The target was a bacterial KTSC domain-containing protein.

Target sequence: MSAKEDKFKEIFFTIKEELPSASLEIEADNVSITINSNNPDPTKISMEVTDHVYRVIYWDGYAINEYYDYQNFNKALKKFRKFSEKALINIKKFGIK

Starting minibinder sequence: GEEKEIKATFPFAKDGEEEEEANAVIKYYFDEKTRLYNLNVIVDYKGKLYPFNFQSKKKLDKNILDRLIYKVKEALARQ

All structures and effects on binding were computed rather than measured, and they may be mistaken.

With serine 56 to lysine and lysine 58 to glutamate, the binder's predicted association with the target deteriorated sharply. Binder Ser56 had hydrogen-bonded to the backbone of target Ala63, and binder Lys58, in the following loop, had rested against the same alanine. The mutant could not be placed reliably on the target, so the two mutations could not be assessed separately.

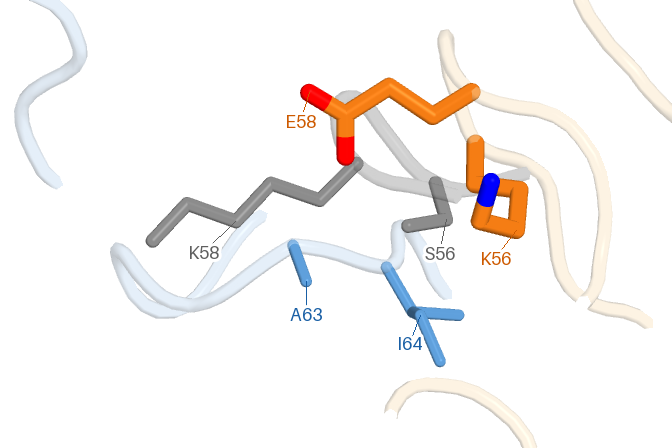
Serine 56 to lysine and lysine 58 to glutamate near target Ala63 and Ile64, with old side chains in gray, new ones in orange and target residues in blue. Each close-up shows one of several predicted models, with close polar atoms joined by dashes; some don't hold up in repeat predictions, and the text doesn't count them.

For asparagine 53 to serine with lysine 58 to glutamate, predicted affinity showed no real departure from the running best, still the starting design. In the binder's fourth strand, Ser53 kept touching target Tyr67 but lost the backbone pairing with it. Binder Glu58 lay against target Ala63 as the lysine had, suggesting that this contact did not require a positive charge.

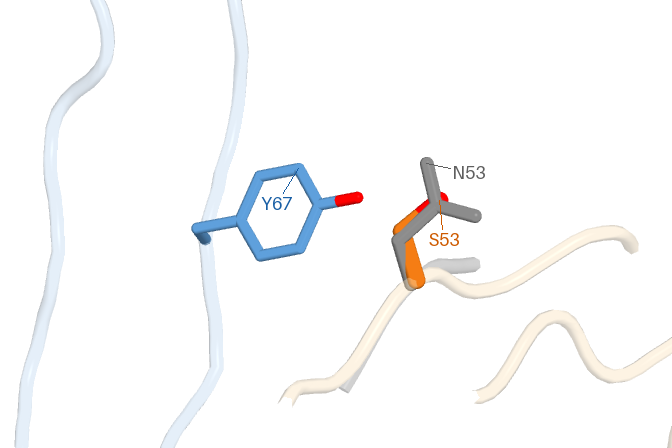
Asparagine 53 to serine beside target Tyr67.

The predicted affinity of the design carrying arginine 67 to methionine and alanine 75 to glycine came out about even with the running best. On the binder's helix, Arg67 had leaned on target Tyr62 and Ile64, whereas Met67 met Ala63 and Ile64. Methionine, also long and flexible, plausibly replaced the nonpolar stem of arginine. Binder Gly75 gave up only marginal contacts. Elsewhere, the binder gained hydrogen bonds to target Tyr67 but lost contact with Trp59 and backbone pairing with Ala63.

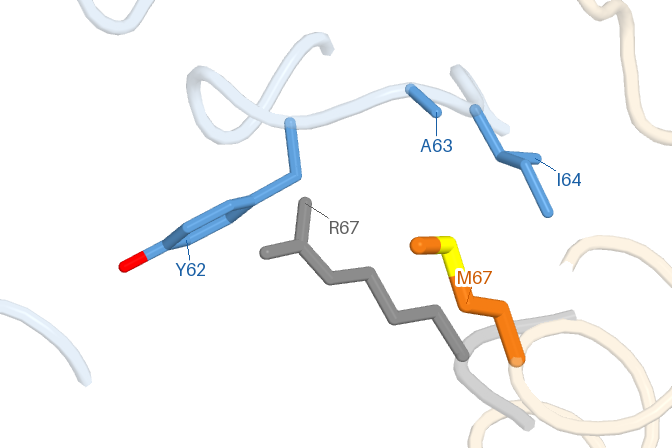
Arginine 67 to methionine beside target Tyr62, Ala63 and Ile64.

For this binder, lysine 57 to threonine was predicted to be binding-neutral. The loop lysine had formed a salt bridge with target Asp41 and lain against Trp59. Threonine kept only the backbone hydrogen bond to target Ala63, while binder Asn38 and Asn40 gained hydrogen bonds to target Tyr67. The salt bridge thus appeared dispensable, or was offset by these gains. The starting design remained the running best.

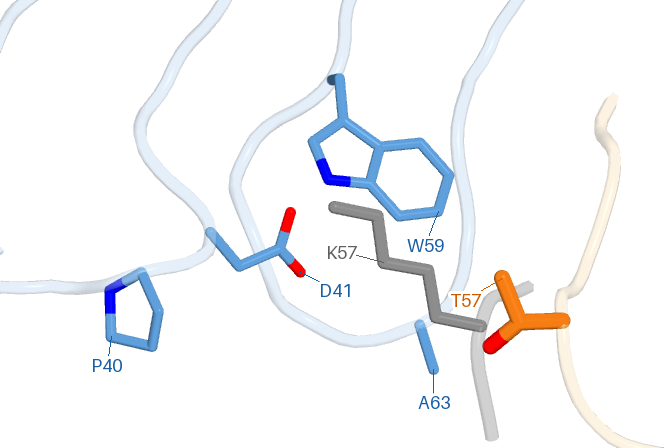
Lysine 57 to threonine near target Pro40, Asp41, Trp59 and Ala63.

With lysine 7 to arginine and isoleucine 64 to threonine, the modelled association improved, and this design became the running best. Position 7, in the binder's first strand, had no persistent contact with the target before or after. On the helix, binder Thr64 touched target Ile64 just as the larger isoleucine had. The contacts did not explain the gain, and neither mutation could be credited alone.

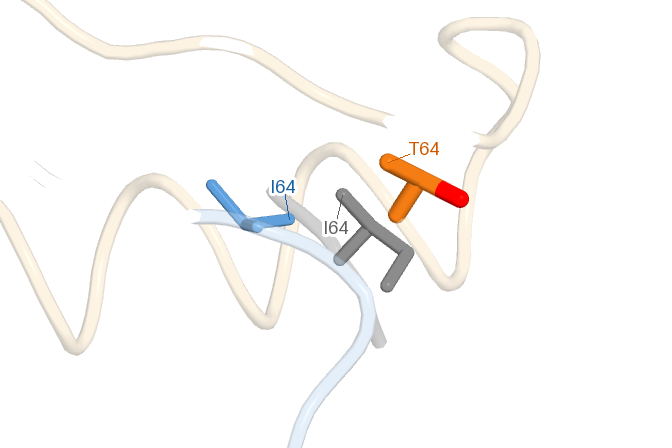
Binder isoleucine 64 to threonine opposite target Ile64.

Phenylalanine 54 to leucine with alanine 75 to leucine brought a steep decline in predicted affinity from the running best. Binder Phe54, in the fourth strand, had covered target Ile64, Asn65 and Glu66, but leucine reached only Glu66. Binder Leu75 merely grazed the target, and binder Thr64 lost its contact with target Ile64. A broad ring may have suited this stretch of strand better, although added bulk at position 75 could also have contributed.

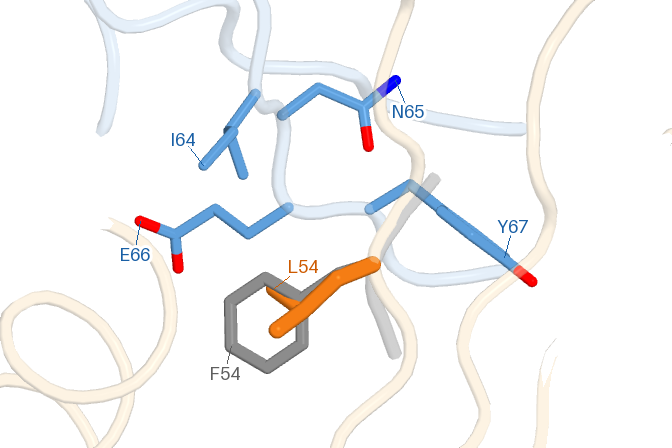
Phenylalanine 54 to leucine alongside target Ile64, Asn65, Glu66 and Tyr67.

The design with lysine 58 to glutamate and lysine 71 to alanine came out far behind the running best in predicted affinity. From the helix, binder Lys71 had paired its charge with target Asp60 and laid its stem against target Ile64, and alanine could do neither. No dependable complex was obtained. Glu58 had been tolerated once before, which cast suspicion on Ala71, but the combined loss of positive charge near an acidic surface may also have mattered.

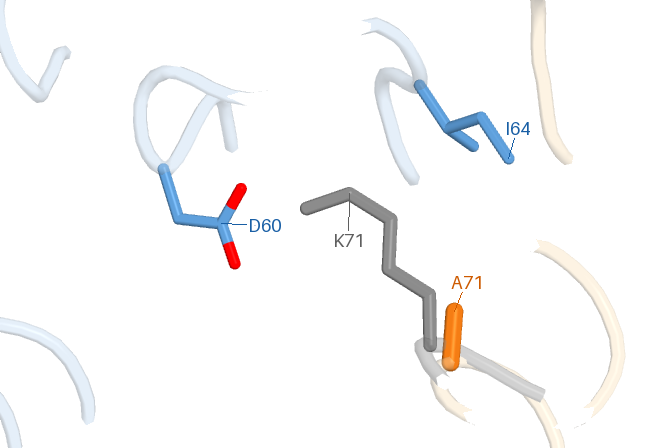
Lysine 71 to alanine near target Asp60 and Ile64.

Lysine 59 to proline helped predicted binding and was carried forward into the running best. Neither residue made lasting contact with the target, so the contacts offered no explanation. Proline restricts the backbone, and it may have steadied the binder loop whose Lys57 and Lys58 met target Ala63.

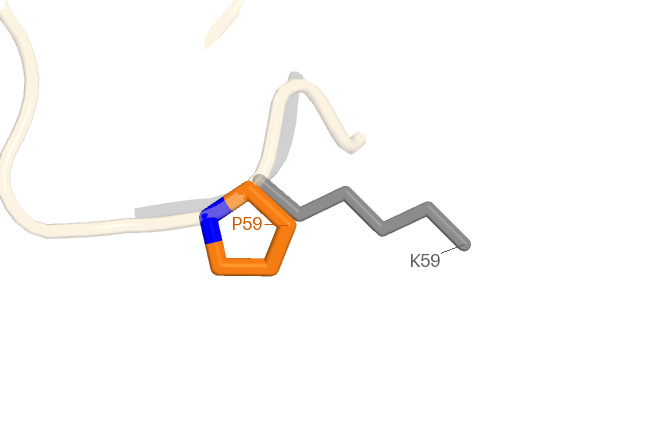
Lysine 59 to proline, with no target residue close enough to be drawn.

With phenylalanine 54 to glutamine and arginine 67 to glutamate, the computed association deteriorated greatly. Binder Gln54 still touched target Ile64 and Asn65 but no longer Glu66. Binder Arg67 had by this point formed a salt bridge with target Asp60, and Glu67 put a negative charge beside that aspartate instead. New hydrogen bonds from Glu67 to the backbone of target Ala63 and Ile64 evidently did not compensate. Charge repulsion and loss of the ring were both plausible causes.

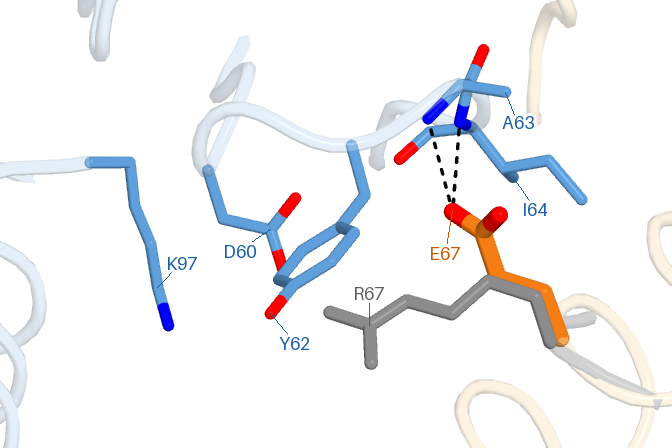
Arginine 67 to glutamate near target Asp60, Tyr62, Ala63, Ile64 and Lys97.

Glutamate 18 to lysine with leucine 68 to isoleucine gave an improvement in predicted affinity, and both mutations joined the running best. Binder position 18 lay in a loop with no stable hold on the target, and helix position 68 only brushed target Ile64 with either side chain. Binder Phe54 even lost its contact with that isoleucine. The contacts left the gain unexplained, though a more positive binder might have better complemented the acidic residues of the site.

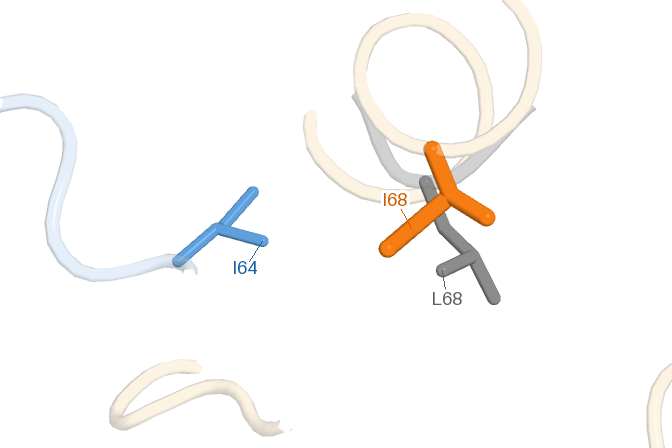
Leucine 68 to isoleucine near target Ile64.

The predicted affinity of the design with phenylalanine 52 to arginine and lysine 71 to arginine came out behind the running best. Binder Phe52, in the fourth strand, had only skimmed target Tyr68, whereas Arg52 formed a salt bridge with target Glu66. Binder Arg71 kept the bridge to target Asp60, added one to Glu66, and exchanged contact with Ile64 for Tyr58. The extra ion pairs did not account for the decline. Crowding of positive charges around Glu66, or loss of the phenylalanine's packing within the binder, might have outweighed them.

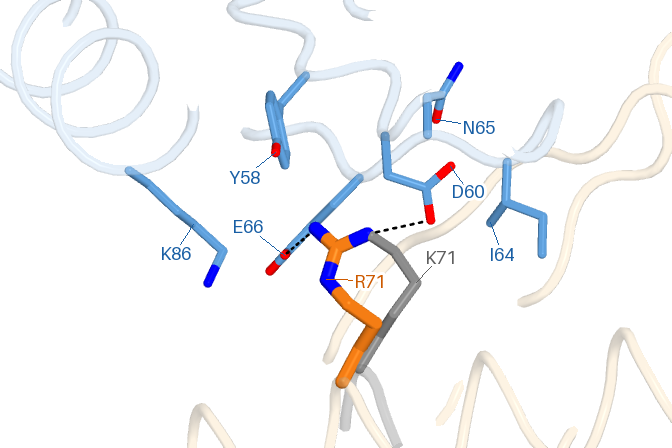
Lysine 71 to arginine among target Tyr58, Asp60, Ile64, Asn65, Glu66 and Lys86.

For this binder, lysine 57 to glycine severely hindered predicted binding, leaving no trustworthy bound arrangement. The lysine had contacted target Asp41, Trp59 and Ala63. Since threonine had been tolerated on an earlier background without the Asp41 salt bridge, lost charge seemed an incomplete explanation. Glycine may instead have loosened the loop that presented the backbone hydrogen bond to target Ala63, a bond both lysine and threonine had made.

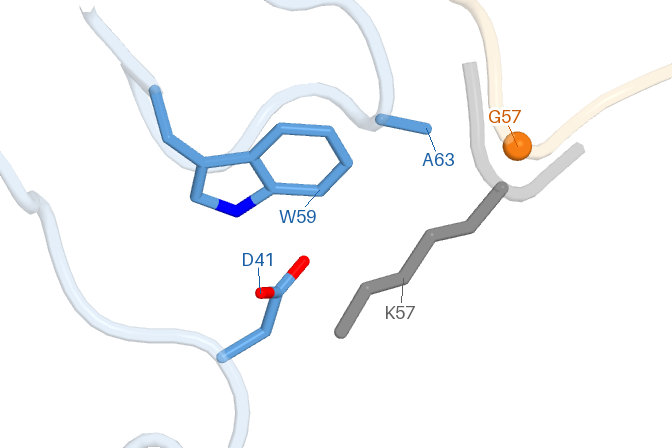
Lysine 57 to glycine near target Asp41, Trp59 and Ala63.

With threonine 64 to tryptophan and alanine 75 to tyrosine, the predicted association weakened drastically, and the binder's position became uncertain. The original helix residues had made only glancing contacts, Thr64 with target Ile64 and Ala75 with target Glu66 and Tyr68. Such light contact did not necessarily mean spare room, and either large ring might have pushed the helix away from the target.

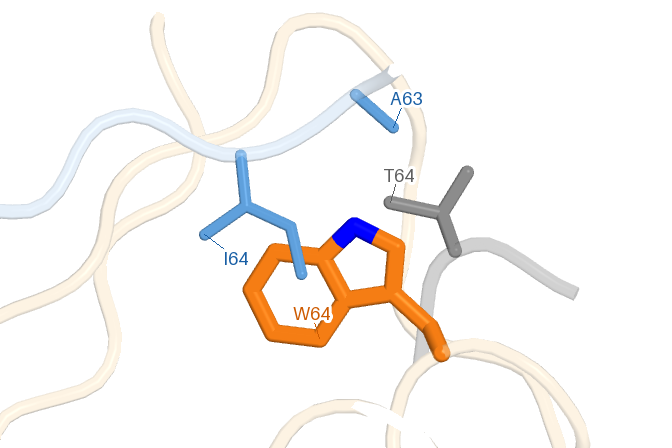
Threonine 64 to tryptophan near target Ala63 and Ile64.

Glutamine 55 to tyrosine with lysine 57 to arginine produced a large decline in predicted affinity, and no credible complex emerged. Binder Gln55 had been central to the strand pairing, hydrogen-bonding to target Asn65 through both backbone and side chain while lying against Tyr67. Tyrosine could not have reproduced the amide's bonding pattern. Arginine preserved the charge at binder position 57 but was bulkier, so either mutation could have been responsible.

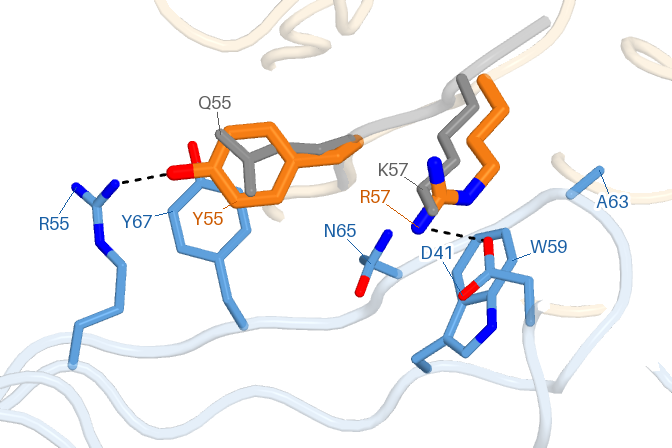
Glutamine 55 to tyrosine and lysine 57 to arginine near target Asp41, Arg55, Trp59, Ala63, Asn65 and Tyr67.

The design bearing leucine 36 to lysine and phenylalanine 52 to asparagine came out far behind the running best in predicted affinity, with no well-defined binding mode. Leu36, in the binder's third strand, had sat against target Trp59, and binder Phe52 had lightly touched target Tyr68. Replacing both hydrophobic strand residues with polar ones may have disturbed the binder's own sheet as well as the interface.

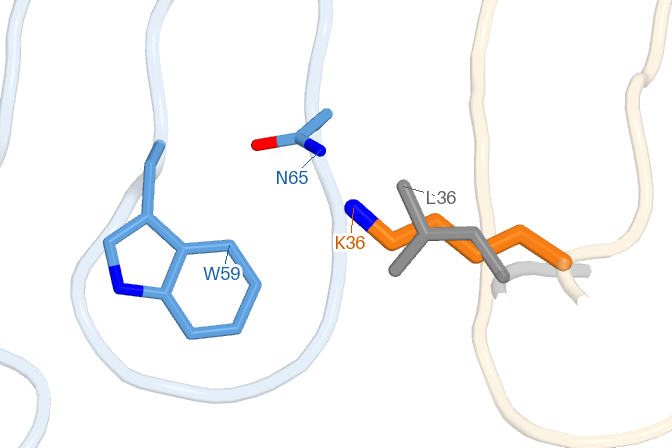
Leucine 36 to lysine near target Trp59 and Asn65.

Arginine 67 to tryptophan strongly hindered predicted binding, and the binder no longer settled convincingly on the target. The arginine had reached across target Tyr62 and Ile64 and paired with Asp60. Uncharged methionine had been tolerated in an earlier double mutant, so the rigid bulk of the indole seemed a likelier problem than lost charge alone.

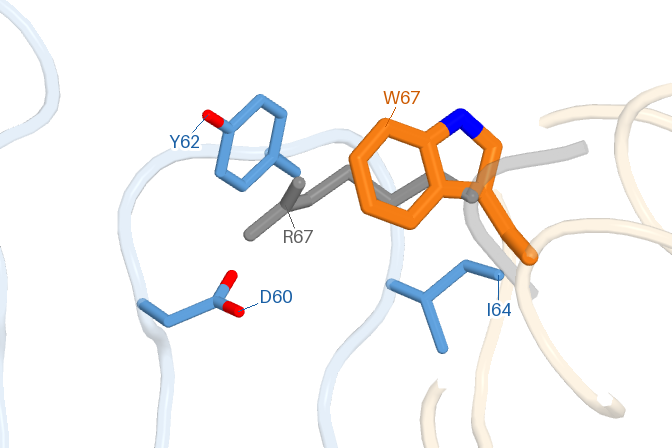
Arginine 67 to tryptophan near target Asp60, Tyr62 and Ile64.

With asparagine 53 to glutamine and lysine 58 to methionine, the modelled association deteriorated. Binder Gln53 preserved both the backbone pairing and the packing with target Tyr67. Binder Met58 touched target Ala63 more faintly than lysine had, while binder Ile68 made firmer contact with target Ile64. These small shifts did not clearly explain the decline.

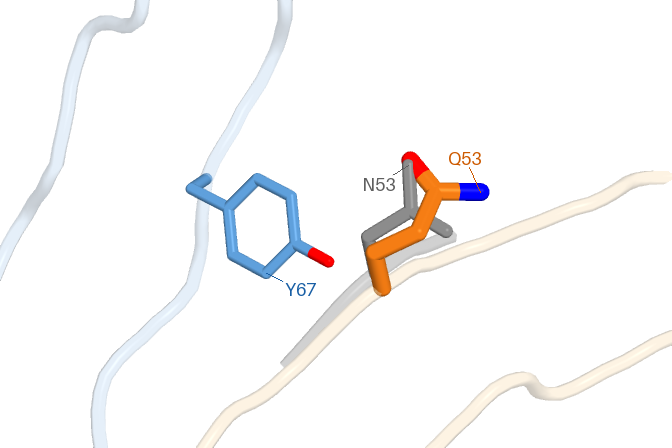
Asparagine 53 to glutamine beside target Tyr67.

The best design overall therefore combined lysine 7 to arginine, glutamate 18 to lysine, lysine 59 to proline, isoleucine 64 to threonine and leucine 68 to isoleucine. It was predicted to bind far better than the starting design, with a confidently modelled interface.

Final sequence: GEEKEIRATFPFAKDGEKEEEANAVIKYYFDEKTRLYNLNVIVDYKGKLYPFNFQSKKPLDKNTLDRIIYKVKEALARQ

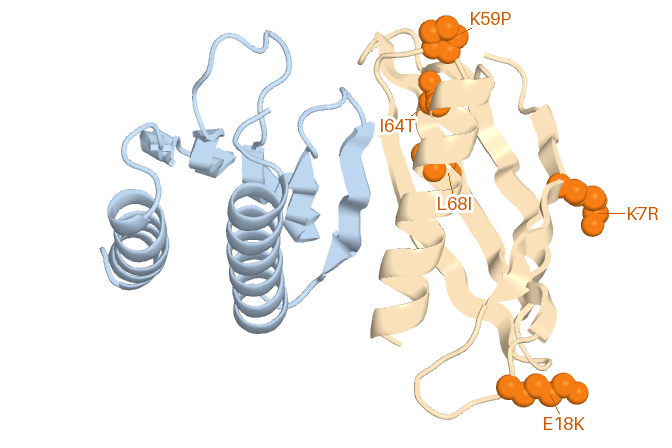
The final complex, with the target in pale blue, the binder in pale orange and side chains differing from the start as orange spheres.

The predictions favored a binder that paired its backbone with target Ala63, Asn65 and Tyr67 through positions 57, 55 and 53. Along this edge, the best design kept an amide at binder position 55 for target Asn65, an aromatic ring at 54 over Asn65 and Glu66, and a hydrophobic residue at 36 against Trp59, although these were only ever changed alongside other mutations. Binder position 57 accepted lysine or threonine, and proline was preferred to lysine at 59. On the helix, long, flexible, positive side chains at binder positions 67 and 71 suited target Ile64 and Asp60, with methionine also tolerated at 67. Binder Glu74 and Arg78 supplied charge partners for target Lys86 and Glu66 but were never varied.

The predictions disfavored glycine at binder position 57 and tryptophan at 67. Less directly, paired mutations argued against lysine at 56, glutamate at 67, alanine at 71, large rings at 64 and 75, and polar replacements at 36 and 52. Extra salt bridges did not guarantee a better prediction, and the favored changes lay at the rim of the interface or outside it, leaving its central residues in place.